Side-chain swaps in a nanobody against glutaredoxin 1

The target was glutaredoxin 1 from Faunimonas pinastri: MANFRVYGFETCPFCKRALNMLLLDGATIDYVKLPTLEERTAWMDERGFVDGDRTFPKVYLVDKEQEVLIGGSDALELYLHTQRAIDEQIAA

The starting nanobody, numbered sequentially along its chain, was: QVKLEESGGGLVQAGGSLRLSCAASERVFSRNNMAWFRQAPGAEREFVAVISRDGRSTYYADSVKGRFTISRDNAKVTVYLQMNNLKREDTAVYFCAVTPIKDLETSPSDYFYWGQGTQVTVSS

Here is the predicted structure of the unmutated complex.
């Protein structure tokens, strides 16, 4: 099973959407909460996100110790849809 | 449609026991942490107990520790709450809930699907 890490915060609707999609996919989620604006701003600065990319959630695919950015909730939806299509093709 | 269905509630005398069950309609929930919460009249929803997806880790609210036991049967996709030595203050609607978050979370905001609840009433 793929492991995911989601950076977000409690009142973020798109974060909740991402977590719900992952729940229905049966994924394991490491949810990293950044509850204050200060924490979110510092995290974005540290990671180099700028302008329109300074949004949440940030969803990562985790393989061992490596994070690969998928994106936000729309990108996650596309990723999961694509993986389902690939899995169905392999099972055929 | 994802569904959680609680059962086993009812009226019980103080000092008695009840066993609640929560069955999930989707096998995918066997991969997720599940918890019980409760809500007494006029109160906010309160954490009761949570169990990890593999059933090996549990965490309890202080008010129920030693009296309540959470367990699960992943083949049946069901979580249980054994409630012993019940007290009047345990009277509430009990809800089961599921979260995709791997940590043992105690906040209702971290739980994404909820049952309809089952009433537990403890009489004197």
């Amino acid at each position: 099973m793929a492991n995911f890490r989601v950076y977000g915060f409690e009142t973020c609707p798109f974060c909740k959407r991402a977590l719900n999609m992952l729940l229905l996919d049966g994924a394991t989620i490491d949810y990293v909460k950044l509850p204050t604006l200060e924490e979110r701003t510092a995290w974005m600065d540290e990671r180099g996100f700028v302008d329109g990319d300074r949004t949440f959630p940030k969803v990562y695919l985790v393989d061992k110790e490596q994070e690969v950015l998928i994106g936000g909730s729309d990108a996650l939806e596309l990723y999961l849809h694509t993986q389902r299509a690939i899995d169905e093709q392999i099972a055929a | 449609q994802v569904k959680l269905e609680e059962s086993g509630g009812g009226l019980v005398q103080a000092g008695g026991s009840l066993r609640l069950s929560c069955a999930a309609s989707e096998r995918v929930f066997s991969r997720n942490n599940m918890a019980w919460f409760r809500q007494a009249p006029g109160a906010e929803r309160e954490f009761v107990a949570v169990i990890s997806r593999d059933g090996r880790s549990t965490y309890y609210a202080d008010s129920v520790k030693g009296r309540f036991t959470i367990s699960r049967d992943n083949a049946k996709v069901t979580v249980y709450l054994q409630m012993n030595n019940l007290k009047r203050e345990d009277t509430a609607v009990y809800f089961c809930a599921v979260t995709p978050i791997k940590d043992l979370e105690t906040s209702p905001s971290d739980y994404f699907y909820w049952g309809q609840g089952t009433q537990v009433t403890v009489s004197s």

All structures and binding effects described here were computed rather than measured.

The first design swapped the binder's serine 109 to histidine, and predicted binding stayed flat. Ser109, in the CDR3 loop, had hydrogen-bonded to the target's Glu10, whereas histidine packed against that residue. One contact seemed about as useful as the other, and the starting sequence remained the current lead.

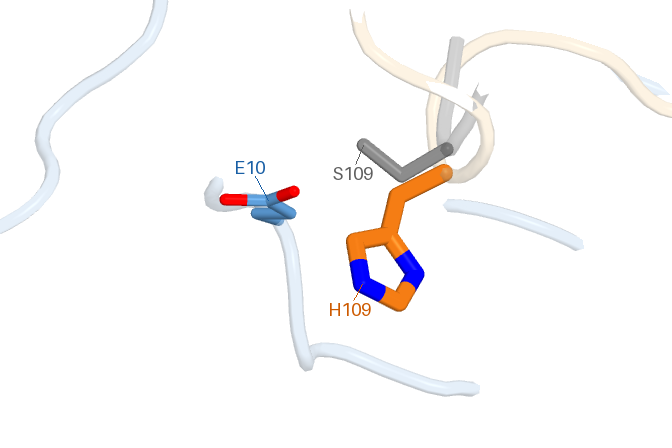
Serine 109 to histidine beside Glu10, with the old side chain in gray, the new one in orange and the target in blue. The close-ups each come from a single predicted structure, whose polar contacts are dashed; the text goes by what most predictions agree on, which may be fewer bonds.

Applied together, glutamate 105 to aspartate and serine 109 to tyrosine, both in CDR3, were binding-neutral in the prediction. The shorter Asp105 preserved the salt bridge to the target's Lys33, and tyrosine, like histidine, traded the hydrogen bond with target Glu10 for packing. Neither swap was kept.

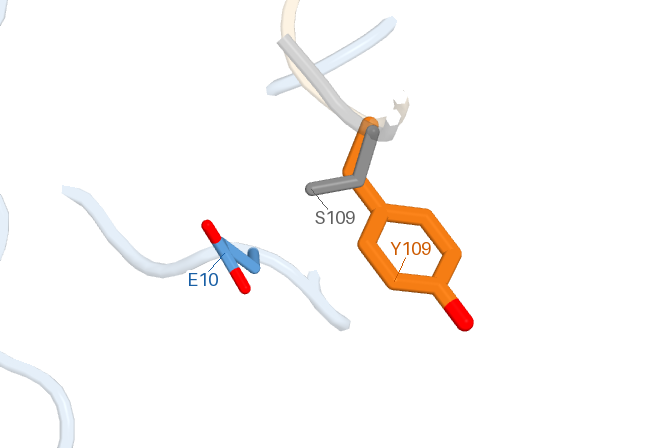
Serine 109 to tyrosine, with the target's Glu10.

The binder bearing phenylalanine 29 to tryptophan and proline 100 to isoleucine was predicted to underperform the current lead by far. Phe29, in CDR1, had rested on the target's Leu23. Pro100, in CDR3, had packed against target Leu19, Leu23 and Ile29, with a backbone-to-backbone hydrogen bond to Ile29. The variant could not be placed on the target with confidence. Both replacements were bulkier and may have crowded this patch, but their effects could not be separated, and both were dropped.

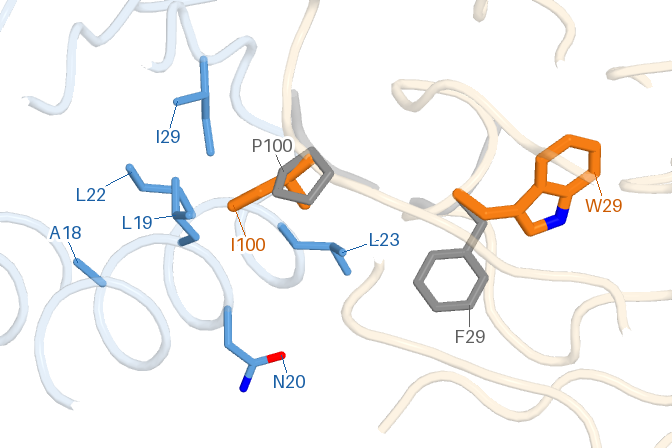
Proline 100 to isoleucine and phenylalanine 29 to tryptophan, laid onto the earlier pose near the target's Leu19, Leu23 and Ile29.

Judged against the current lead, methionine 34 to isoleucine with phenylalanine 112 to proline conferred improved predicted binding. Position 34, in CDR1, made no lasting target contact before or after. In CDR3, Phe112 had lain against Lys16 and Leu19 of the target's helix, while the compact proline sat on Leu19, Asn20 and Leu23.

Elsewhere, the binder's Val2 gained packing on target Leu23 and Leu24, and its Arg27 hydrogen-bonded to the backbone of target Asp25. Ser109 let go of target Glu10, and Tyr113 of target Asn20. Proline may have let the binder settle differently on the helix, though neither swap could be credited alone. Both went into the current lead.

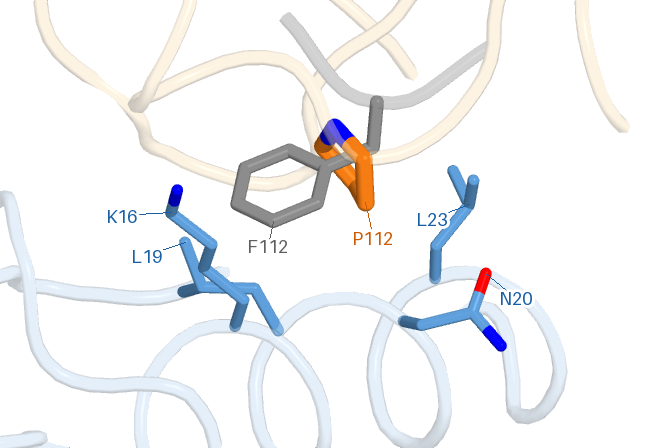
Phenylalanine 112 to proline, with the target's Lys16, Leu19, Asn20 and Leu23.

With aspartate 110 swapped to tryptophan, the binder's predicted affinity rose above that of the current lead. This CDR3 aspartate had formed a salt bridge with the target's Lys33. Tryptophan instead packed against target Glu10, Tyr31 and Lys33, and the binder's Ser109 regained its hydrogen bond to Glu10. An exposed salt bridge competes with water and is often worth little, so covering the tyrosine and the carbon stems of the charged side chains was plausibly the better trade. Trp110 was carried forward.

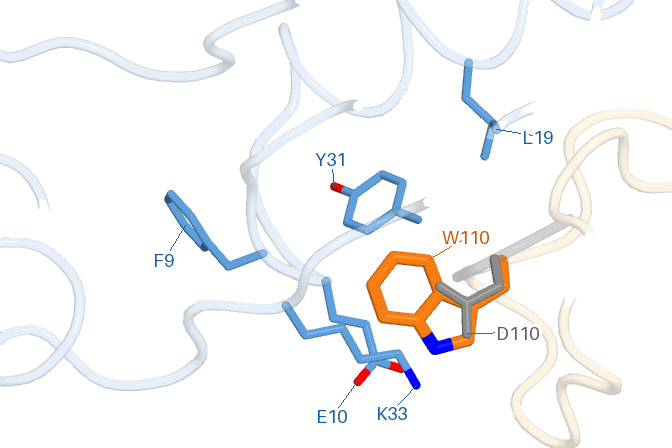
Aspartate 110 to tryptophan, with the target's Glu10, Tyr31 and Lys33.

When valine 98 was swapped to alanine, predicted binding went down. Either residue at this CDR3 position only grazed the target's Leu23. Although the binder gained contacts with target Leu24 and Gly26, its Lys102 lost a backbone hydrogen bond to target Ile29. The branched valine may have been supporting the loop's shape, and it stayed.

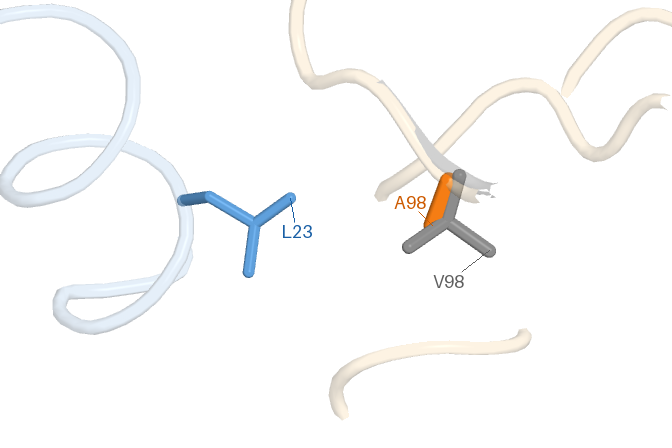
Valine 98 to alanine, with the target's Leu23.

Applied to the current lead, arginine 31 to serine with proline 100 to methionine strongly disfavored binding in the model. Arg31, in CDR1, had packed on the target's Gly26, and Pro100 on its Leu19, Leu23 and Ile29. No reliable bound arrangement emerged, and both swaps were discarded. A larger residue at position 100 had again coincided with loss of the pose, which suggested tight space, although a second swap accompanied it each time.

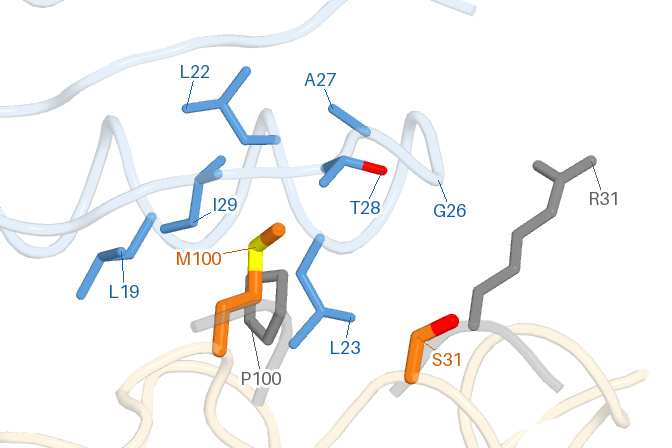
Proline 100 to methionine and arginine 31 to serine, with the target's Leu19, Leu23, Gly26 and Ile29.

The binder bearing tyrosine 113 to serine was predicted to outperform the current lead. At the end of CDR3, Tyr113 had packed on the target's Leu23 and Leu24, whereas serine merely brushed Leu23. The binder's Val98 now packed on Leu23, while its Arg27 lost a hydrogen bond to the backbone of Leu24. Removing the ring perhaps let neighboring residues fit better, though the contacts did not fully explain the gain. Ser113 joined the current lead.

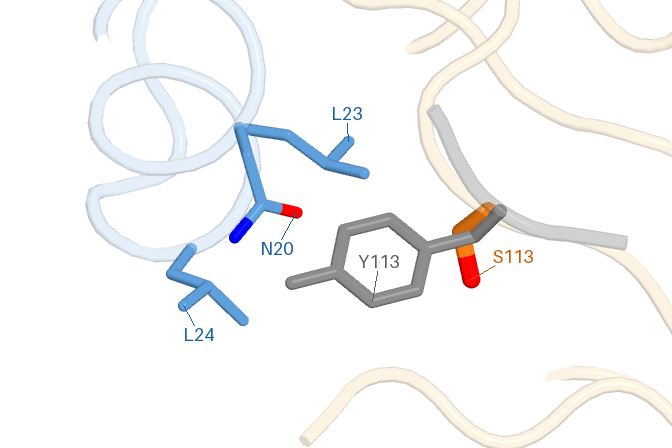
Tyrosine 113 to serine, with the target's Asn20, Leu23 and Leu24.

Judged against that design, proline 100 to alanine conferred stronger predicted binding. Alanine gave up proline's contact with the target's Leu19 but retained the packing on Leu23 and Ile29 and the backbone hydrogen bond to Ile29. Next door, the binder's Ile101 gained packing on Ile29. A small side chain probably let CDR3 lie closer to the target's strand, a reading consistent with the isoleucine and methionine designs. Ala100 was kept.

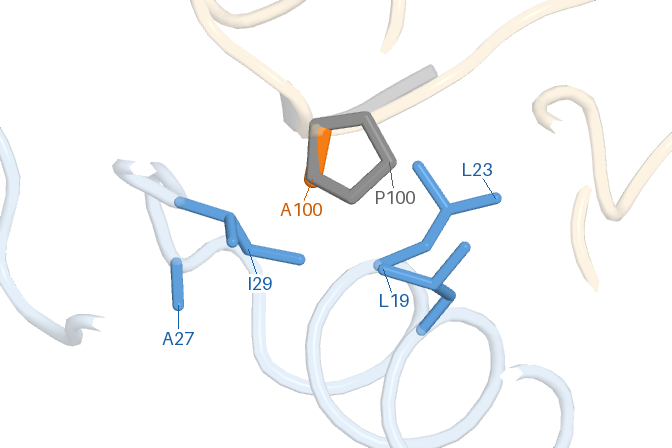
Proline 100 to alanine, with the target's Leu19, Leu23 and Ile29.

With asparagine 32 to serine and aspartate 103 to tyrosine, computed affinity sank below the current lead's. In CDR1, Asn32 had lightly touched the target's Leu23 and Ala27, and serine reached only Leu23. In CDR3, Asp103 had grazed target Tyr31, while tyrosine packed on Asp30 and Tyr31 and hydrogen-bonded to Asp30. However, the binder's Ile101 came off target Ile29. The new contacts may have cost a more valuable one, but neither swap was tested alone, and neither was retained.

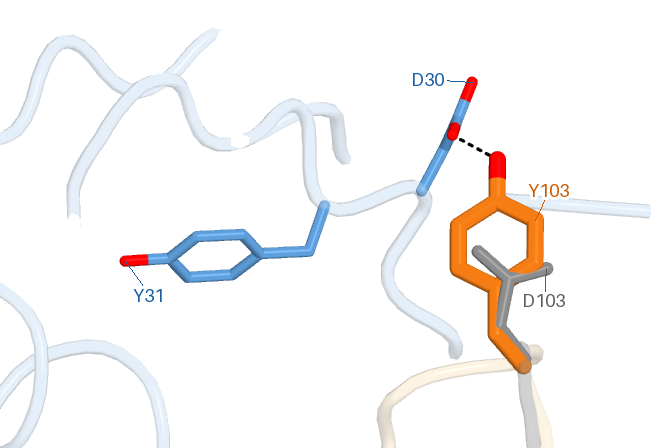
Aspartate 103 to tyrosine, with the target's Asp30 and Tyr31.

When isoleucine 101 was swapped to leucine, predicted binding fell sharply. Ile101, in CDR3, had packed on the target's Leu19, Ile29 and Tyr31, and leucine missed Ile29. The backbone hydrogen bonds from the binder's Ala100 and Lys102 to Ile29 disappeared, as did the bond from Arg53, in CDR2, to target Thr28. Isoleucine branches nearer the backbone than leucine and favors an extended chain, which probably helped CDR3 pair with the target's strand. Ile101 stayed.

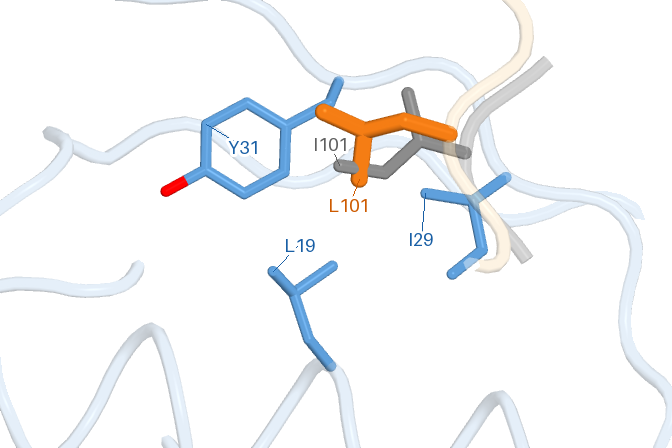
Isoleucine 101 to leucine, with the target's Leu19, Ile29 and Tyr31.

Applied together, arginine 31 to serine and serine 109 to glutamate disfavored binding in the prediction. Arg31 had packed on the target's Gly26 and hydrogen-bonded to its backbone, whereas serine only skimmed target Met1 and Thr28. Glu109 gained a salt bridge to target Lys16, but lost serine's hydrogen bond to Glu10 and packed against that like-charged residue. Either the missing arginine or charge repulsion could have been responsible, and both swaps were set aside.

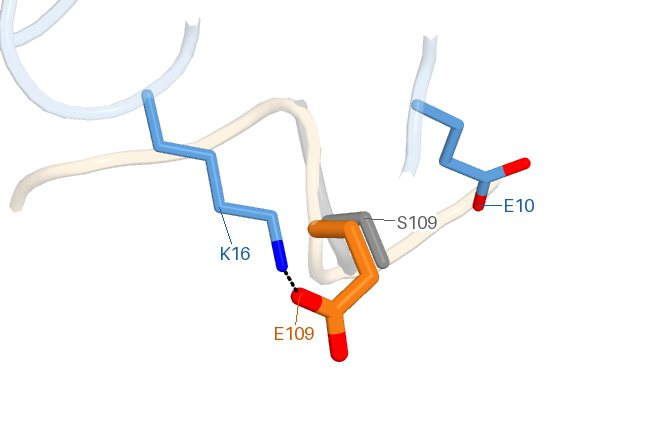
Serine 109 to glutamate, with the target's Glu10 and Lys16.

The binder bearing glutamate 105 to tryptophan fell far short of the current lead in predicted binding. The salt bridge to the target's Lys33 vanished, tryptophan found no stable contact, and the binder's Arg31 lost its hydrogen bond to target Gly26. Unlike at position 110, no packing replaced the charge. Since aspartate had been tolerated, an acidic partner for Lys33 seemed to be what mattered, and Glu105 remained.

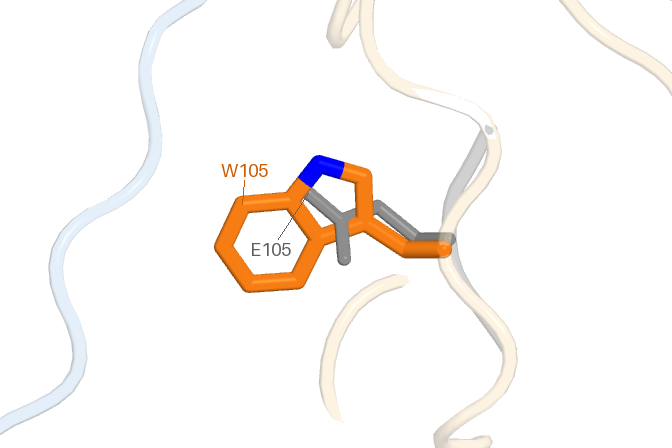
Glutamate 105 to tryptophan, with the old binder laid onto the new pose and no target residue near enough to draw.

Judged against the current lead, serine 113 to glutamate conferred no real change in predicted binding. Where serine had just brushed the target's Leu23, glutamate packed on it and hydrogen-bonded to Asn20. The cost of drawing a charged group away from water may have offset these contacts. Serine was retained.

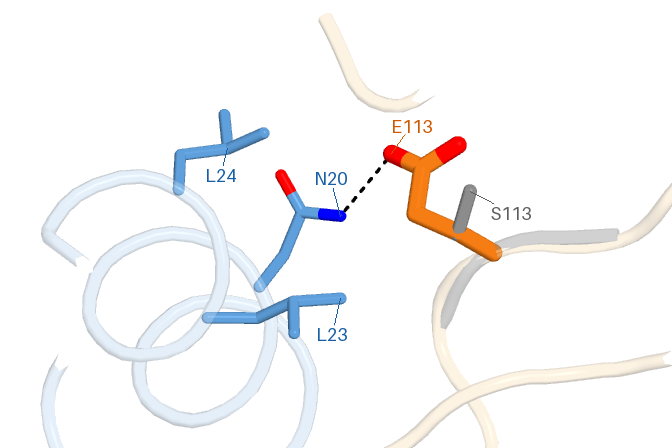
Serine 113 to glutamate, with the target's Asn20, Leu23 and Leu24.

With proline 112 swapped to isoleucine, modelled affinity sank far below the current lead's. Isoleucine touched the same target residues, Leu19, Asn20 and Leu23, and the binder's Ser109 gained a backbone hydrogen bond to target Lys16. Yet Arg53 lost its bond to target Thr28, and Ile101 its packing on target Ile29. Proline's rigid ring probably held CDR3 in a shape that suited the helix and strand at once, so it stayed.

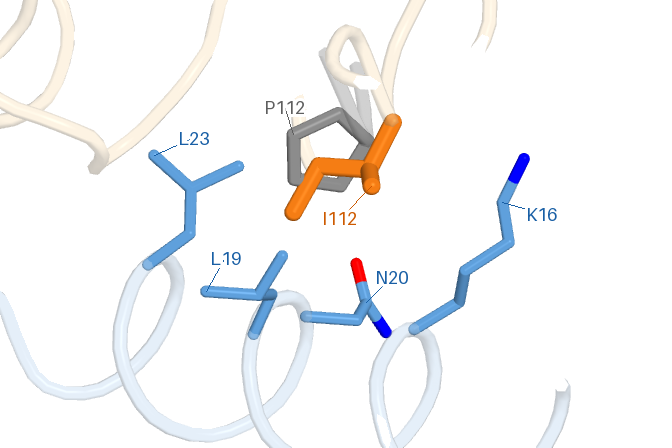
Proline 112 to isoleucine, with the target's Lys16, Leu19, Asn20 and Leu23.

When serine 107 was swapped to asparagine, predicted binding stayed level. Either polar side chain at this CDR3 position hydrogen-bonded to the target's Glu10. An added backbone bond from the binder's Ser109 to target Lys16 brought no evident benefit, and the swap was not adopted.

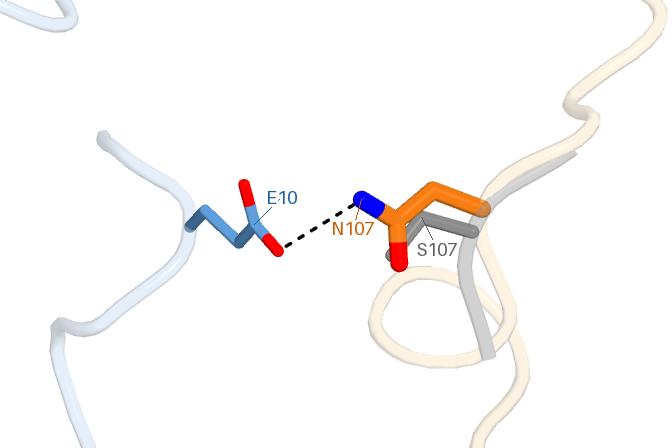
Serine 107 to asparagine, with the target's Glu10.

The best design overall carried methionine 34 to isoleucine, proline 100 to alanine, aspartate 110 to tryptophan, tyrosine 113 to serine and phenylalanine 112 to proline. Its interface was modelled with confidence, and it was predicted to bind far better than the start.

Its sequence was: QVKLEESGGGLVQAGGSLRLSCAASERVFSRNNIAWFRQAPGAEREFVAVISRDGRSTYYADSVKGRFTISRDNAKVTVYLQMNNLKREDTAVYFCAVTAIKDLETSPSWYPSWGQGTQVTVSS

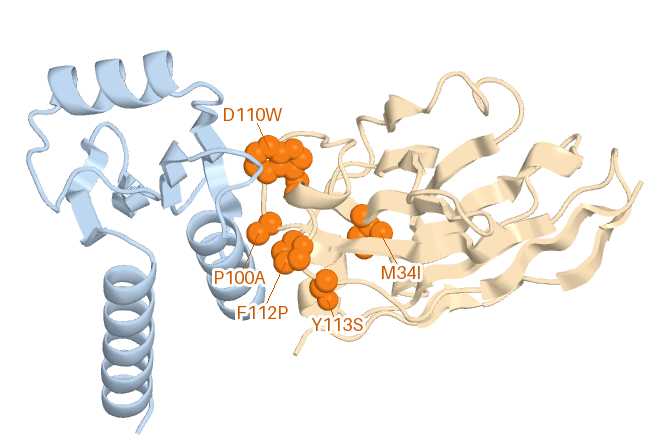
The final complex, with the target in pale blue, the binder in pale orange and the side chains that differ from the start as orange spheres.

Overall, the predictions favored a binder whose CDR3 backbone paired with the target's Ile29 while its side chains covered Leu19, Leu23 and Tyr31. That called for a small residue at binder position 100, isoleucine at 101, valine at 98 and proline at 112. Tryptophan suited 110, against target Glu10, Tyr31 and Lys33, and an acid suited 105, opposite Lys33. Serine or glutamate served at 113, where tyrosine had done less well, and uncharged polar residues served at 107 and 109, near target Glu10. The binder's Arg27, Arg31 and Arg53 added hydrogen bonds to target Asp25, Gly26 and Thr28.

The predictions argued against removing the charge at 105, substituting similar hydrophobic residues at 101 or 112 and, less certainly, adding bulk at 100. Above all, they disfavored loosening the hold on the target's Ile29, even in exchange for new contacts elsewhere.